# A nanobody at the strand and helix of a BON domain

The starting design is a 126-residue nanobody that lies against a BON domain-containing protein from Bacillota, gripping it with both its framework and its CDR3 loop. All structures and binding outcomes described here come from computational prediction, not from measurement.

Target sequence: MALEEDVLKEFWGQVKADPDLAAQAITARFEGRVVYLSGTCATWDQVVRCGHIAGALPGVKGVINDLKTRG

Starting nanobody: QVQLVESGGGLVQPGGSLRLSCAASGSIFSLRSYGWYRQAPGKQRELVAHISSDGSTYYADSVKGRFTISRDNAKNTVYLQMNSLKPEDTAVYYCNEGLSYRDSRGRIILYPSDSWGQGTQVTVSS

Predicted complex (target, then binder):
Amino acid sequence: MALEEDVLKEFWGQVKADPDLAAQAITARFEGRVVYLSGTCATWDQVVRCGHIAGALPGVKGVINDLKTRG
Amino acid sequence: QVQLVESGGGLVQPGGSLRLSCAASGSIFSLRSYGWYRQAPGKQRELVAHISSDGSTYYADSVKGRFTISRDNAKNTVYLQMNSLKPEDTAVYYCNEGLSYRDSRGRIILYPSDSWGQGTQVTVSS
């Protein structure tokens, strides 16, 4: 079973390594094997990429991607 | 614009059962995906169960085997059958319409709508 802080640390490691994502106002939490994403991104592509990063992490069974575009 | 009305909550003893209903209007129900979420006092909203337009389901580990999500396209209604209820199931339950995507490894990514109803209270107390 993956620890919450290990999953989120890996999520943030990948997000902060991508300059296009690192500047976005993203909030993430991990509970019950589900990652909950909220905040805003400049583009829909960024929203989708954050969801795929989260979904690929070990121990994650689902993602609630509530990120919004800033329009 | 989707409108969602939750009902069926109540007070029940541990081990009891309840069936929640979510009546949807304002969209083509058969093409849409729906999820049940819950929020206990002092906690953030969490996913409980989801049903896709093709009937595929997902359940949180904490409710798997006890809860069953279903849909009735003729009545534009989503149900959550809750059996073997525990005090930790106490929460306000919300349904939400959204988009879903399932990756090649079976992990689900949900995009909830911004529209949330008032929910229905479920209280499990001895």

Residues are numbered sequentially along each chain, not by an antibody scheme. In CDR3, the backbones of I108 and L110 pair with the target strand that runs through V63, I64 and N65. The binder's Y101 and I109 rest against H52 on a target helix, while its R107 hydrogen-bonds to the backbone at the end of that helix and in the following loop. In the framework, Y37 and L47 cover the target's I64, and D61 forms salt bridges with the target's R33 and K61.

Each variant is built on the best design so far and compared with it.

## CDR3 along the target strand

The edit L110T is predicted to destabilize the complex severely. The binder's L110 pairs its backbone with the target's V63 and N65 and lays its side chain against I64. Threonine could form the same backbone bonds, but it is smaller and more polar, so it probably covers I64 poorly. The variant has no reliable pose and is set aside.

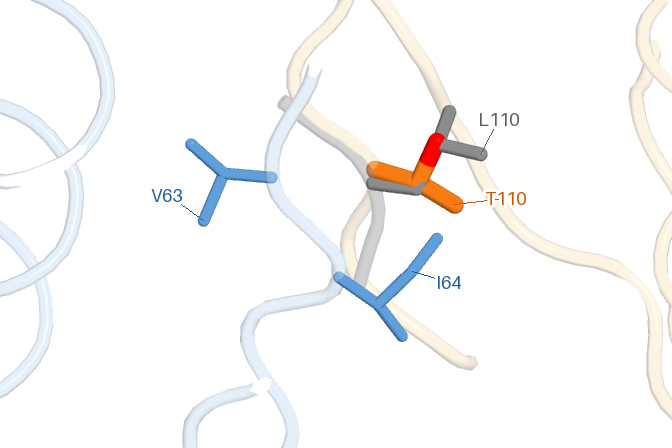
L110T beside the target's V63 and I64, with the old side chain in gray, the new one in orange and target residues in blue. These views use one predicted model apiece and draw its polar contacts as dashes; the discussion ignores those that don't recur across predictions.

One position along, Y111D gives a large predicted loss. The tyrosine lies against the target's W44 and N65, and with aspartate the binder's placement becomes uncertain. A short, charged side chain is presumably a poor partner for the broad face of a tryptophan.

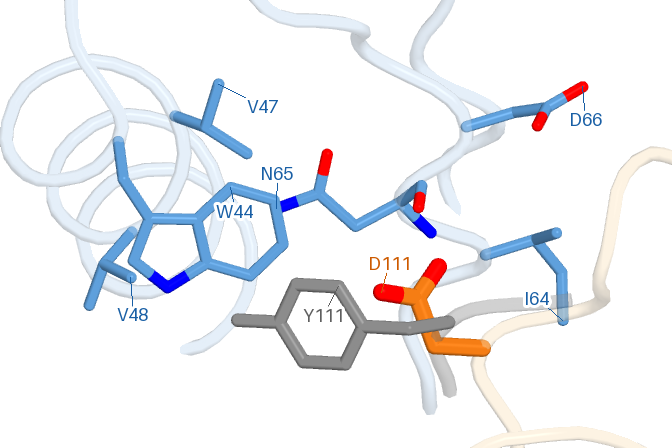
Y111D, laid onto the earlier pose, near the target's W44, N65 and D66.

The more conservative Y111F is also expected to hurt, though less. Phenylalanine keeps the ring that meets the target's W44, yet no dependable pose emerges. The missing hydroxyl seems to matter, although the tyrosine shows no hydrogen bond to the target that would explain why.

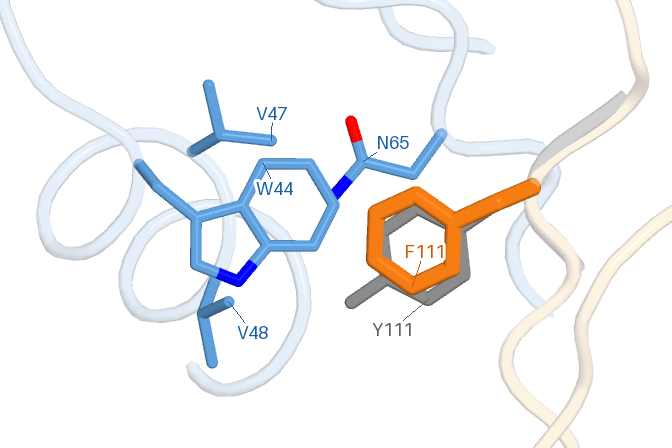
Y111F with the target's W44, V47, V48 and N65.

Together, I109L, L110D and D114E are predicted to be highly damaging. Originally the binder's I109 touches the target's H52 and V63, L110 covers I64, and D114 sits between an attractive K68 and a repulsive D66. The new complex cannot be modelled with confidence. A carboxylate against I64 is a plausible culprit, but the three edits cannot be separated.

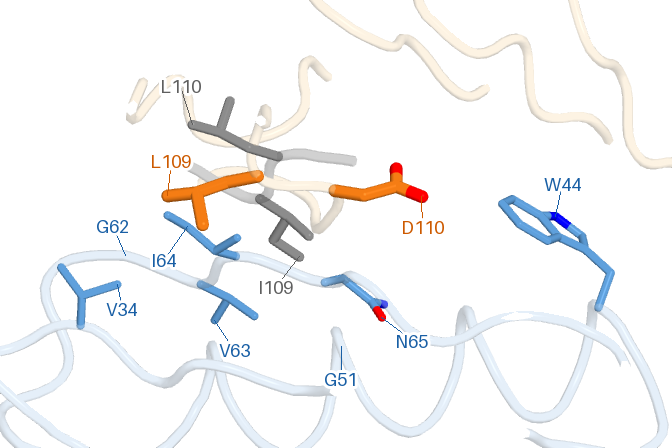
I109L and L110D along the target's V63, I64 and N65.

L110N alone is expected to reduce affinity sharply. Asparagine is close to leucine in size but offers a polar amide to the target's I64, and the pose is again uncertain. This suggests that filling the space is not enough and that the side chain must be nonpolar.

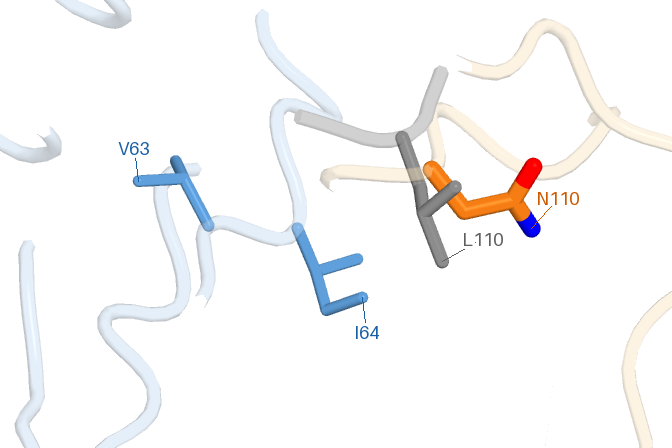
L110N, laid onto the earlier pose, beside the target's V63 and I64.

A large predicted loss also follows L110K. Lysine has a hydrocarbon stem that might cover the target's I64, but it would bring a charge into a patch shared with the binder's Y37 and L47. No trustworthy pose results, and leucine stays.

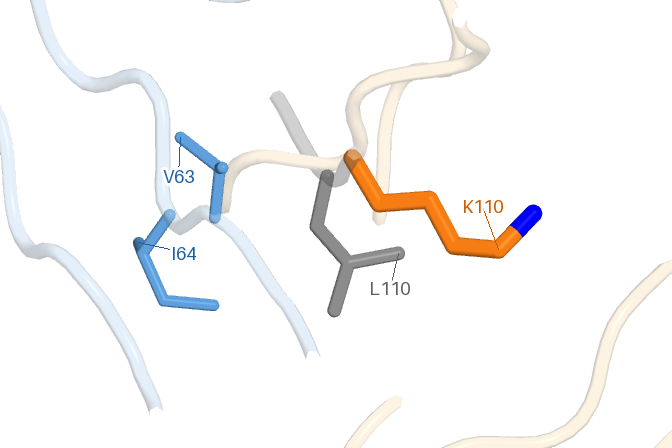
L110K, laid onto the earlier pose, beside the target's V63 and I64.

## CDR2 and the contacts with the helix

In CDR2, Y58R is predicted to destabilize the complex greatly. The tyrosine only grazes the target's V34 and K61, so its contacts hardly explain why the variant has no settled pose. One possibility is that arginine is repelled by the target's K61 and nearby R33.

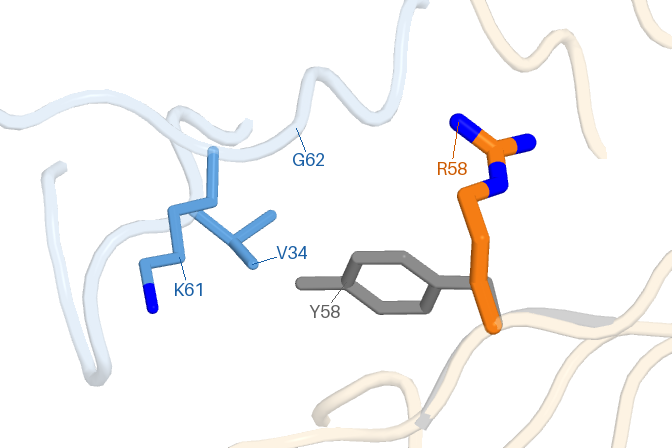
Y58R, laid onto the earlier pose, near the target's V34, K61 and G62.

Back in CDR3, Y111G is expected to hurt badly. Glycine removes the whole side chain that lies against the target's W44 and N65, and it may loosen the loop beside the paired strand. The prediction no longer places the binder with any certainty.

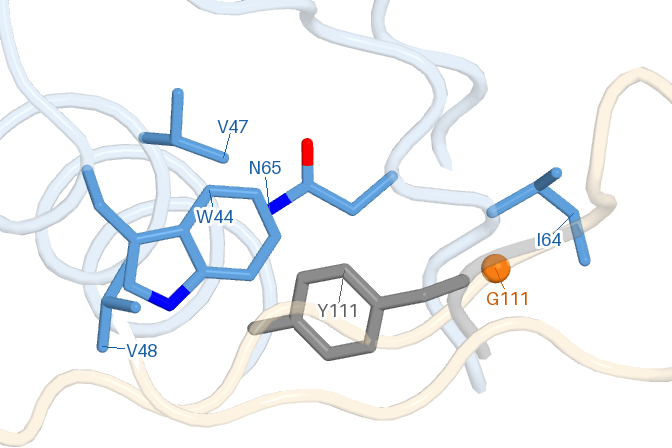
Y111G, laid onto the earlier pose, near the target's W44, V48 and N65.

R105D is predicted to be tolerated, with essentially no change. The arginine merely brushes the target's A56. Aspartate makes no lasting contact, while the binder's R107 now leans on A56. Such indifference to a charge reversal suggests an exposed position. The edit is not kept, and the starting design remains the best design so far.

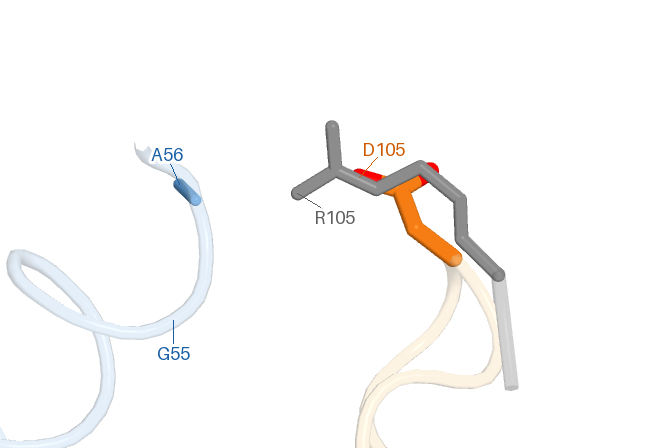
R105D near the target's G55 and A56.

The combination of R105Y, I109A and Y111T brings a heavy predicted loss and no credible pose. It shrinks the binder side chain that meets the target's H52 and V63 and removes the ring that meets W44. Those changes seem likelier causes than the edit at the exposed position 105, though none is isolated here.

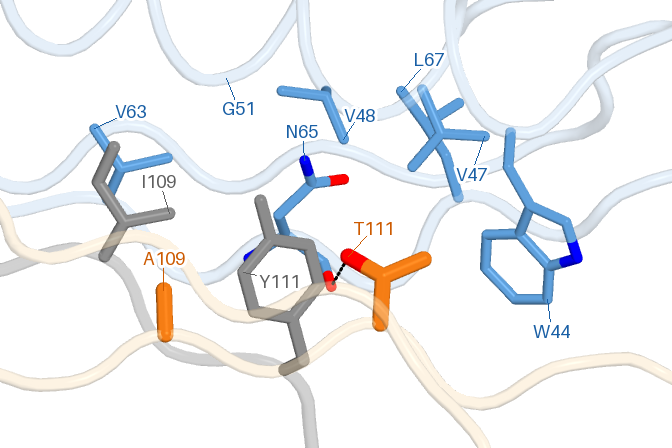
Y111T and I109A facing the target's W44, G51, V63 and N65.

Y111H is predicted to be damaging, though less so than aspartate or glycine, and its pose is uncertain. Histidine offers the target's W44 a smaller, more polar ring. Its resemblance in outcome to phenylalanine suggests that an aromatic ring supplies part, but not all, of what tyrosine provides.

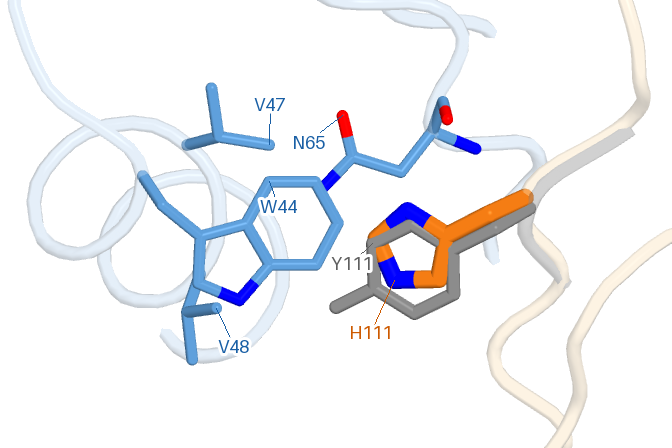
Y111H with the target's W44, V47, V48 and N65.

D103L is expected to enhance affinity greatly. The aspartate has no stable contact with the target, whereas leucine settles on the helix at G55. Glycine has no side chain, so it leaves an open patch that a nonpolar group can probably cover more favorably than a carboxylate. The binder's I108 also gains a backbone hydrogen bond with the target's K61. This variant becomes the best design so far.

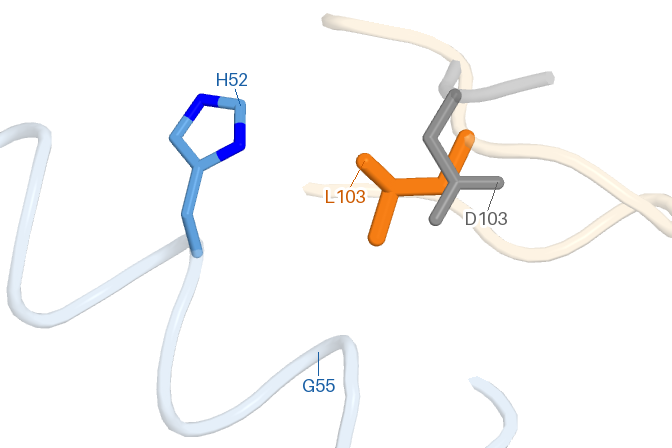
D103L against the target's H52 and G55.

At the same position, L103F is predicted to destabilize the new complex severely. Leucine's fit against the target's G55 gives way to an unreliable pose. Nonpolar character alone appears insufficient, perhaps because the rigid, larger ring cannot fit between loop and helix. L103 is retained.

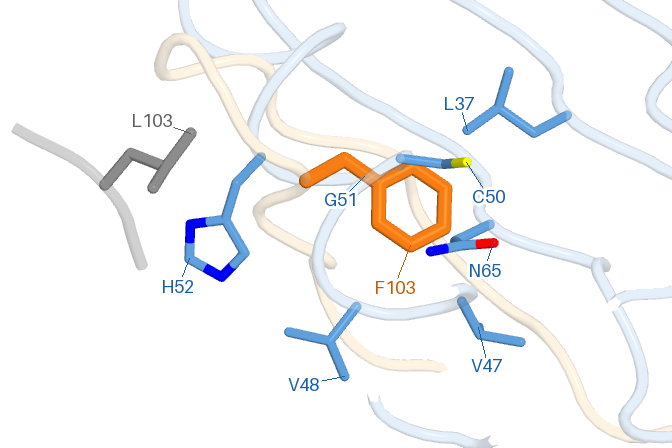
L103F, laid onto the earlier pose, near the target's V48, G51 and H52.

## Where strand and helix contacts meet

Made again with L103 present, L110N still gives a large predicted loss and an uncertain placement. The added contact with the helix apparently cannot compensate for a polar amide against the target's I64.

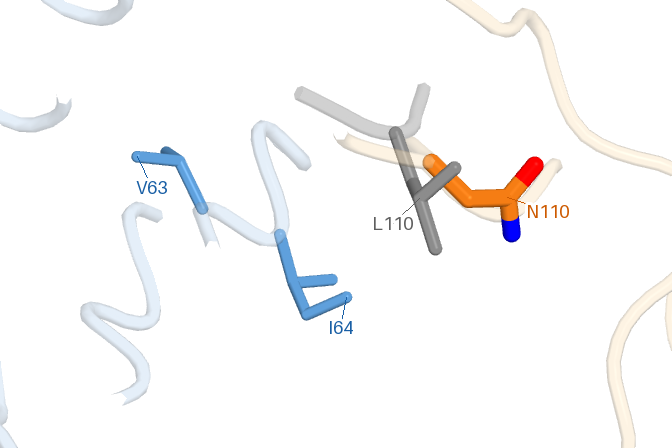
L110N in the L103 design, laid onto the earlier pose, beside the target's V63 and I64.

L103E, L110I and Y111K together are expected to reduce affinity steeply. Glutamate only skims the target's G55 and A56, where leucine sat firmly on G55. Isoleucine keeps the backbone pairing and the contact with I64. Lysine still touches W44 and adds a hydrogen bond to the backbone of the target's L67, but loses the tyrosine's contact with N65. The charged replacements are the likelier causes, though their shares are unknown, and the variant is dropped.

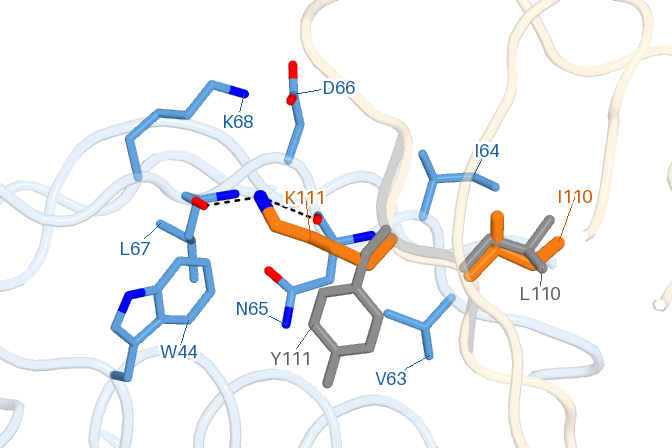
Y111K and L110I near the target's W44, I64, N65 and L67.

The set R32Y, L99F and R105N is predicted to stabilize the complex. Position 32 makes no steady contact before or after. F99 reaches the target's W44, which L99 did not, and N105 hydrogen-bonds to the backbone of G55, where R105 had no lasting contact in this background.

Nearby, the binder's L103 extends onto H52, and R107 shifts its packing from K61 to V60 and gains a hydrogen bond to the backbone of L57. The contact of Y37 with the target's I64 and the bond from I108 to K61 are lost. Either the new ring or the new amide could account for the gain, so no single edit takes the credit. All three are carried forward.

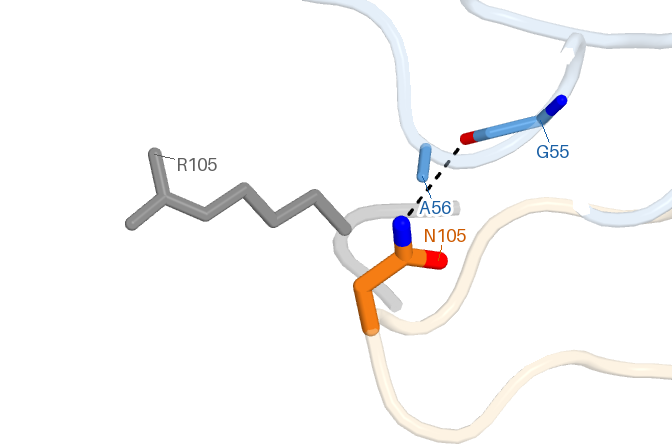
R105N near the target's G55 and A56, with the old binder laid onto the new pose.

On this design, L110I is predicted to be advantageous and is kept. Like leucine, isoleucine pairs with the target's V63 and N65 and covers I64. The binder's Y37 returns to I64, Y101 gains a hydrogen bond to H52, and R107 gains one to the backbone of A56, while I109 leaves G51 and H52.

Isoleucine's β-branch may favor the strand conformation, but the threonine result implies that branching helps only in a fully nonpolar side chain. This outcome also suggests that the earlier loss with L103E, L110I and Y111K came from the charged residues.

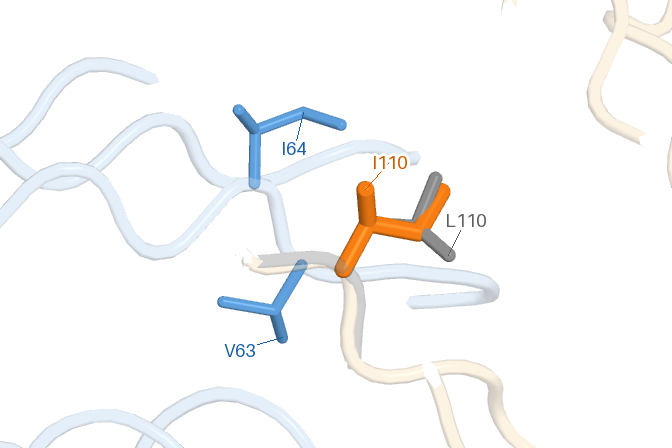
L110I beside the target's V63 and I64.

## What the target wants from a binder

The best design overall carries R32Y, L99F, D103L, R105N and L110I. It has a confidently modelled interface and is predicted to bind far better than the starting nanobody.

Final sequence: QVQLVESGGGLVQPGGSLRLSCAASGSIFSLYSYGWYRQAPGKQRELVAHISSDGSTYYADSVKGRFTISRDNAKNTVYLQMNSLKPEDTAVYYCNEGFSYRLSNGRIIIYPSDSWGQGTQVTVSS

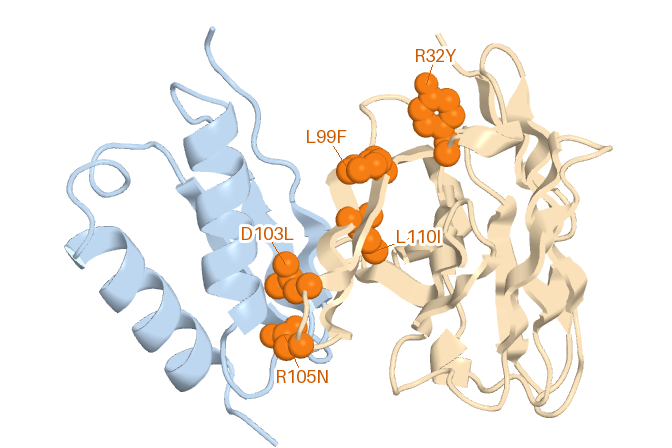
The final complex, with the target in pale blue, the binder in pale orange and the side chains that differ from the start as orange spheres.

The predictions favor a CDR3 that pairs with the target's strand through the backbones of binder residues 108 and 110. Position 110 needs a nonpolar aliphatic side chain over the target's I64, with isoleucine preferred to leucine. Position 111 favors tyrosine against the target's W44 and N65, and even other aromatic rings fall short.

On the helix, the predictions favor leucine at binder position 103, covering the target's G55 and H52. Position 105 is more permissive and can use asparagine to reach the target's backbone, though the separate value of that bond is unknown. The final model also retains Y101 on the target's H52, R107 at the end of the helix, Y58 on the target's K61, and the salt bridges from binder D61 and D114 to the target's R33 and K68.

The choices to avoid, by these predictions, are polar or charged side chains at binder position 110, small or charged ones at 111, phenylalanine or an acidic residue at 103, and arginine at 58.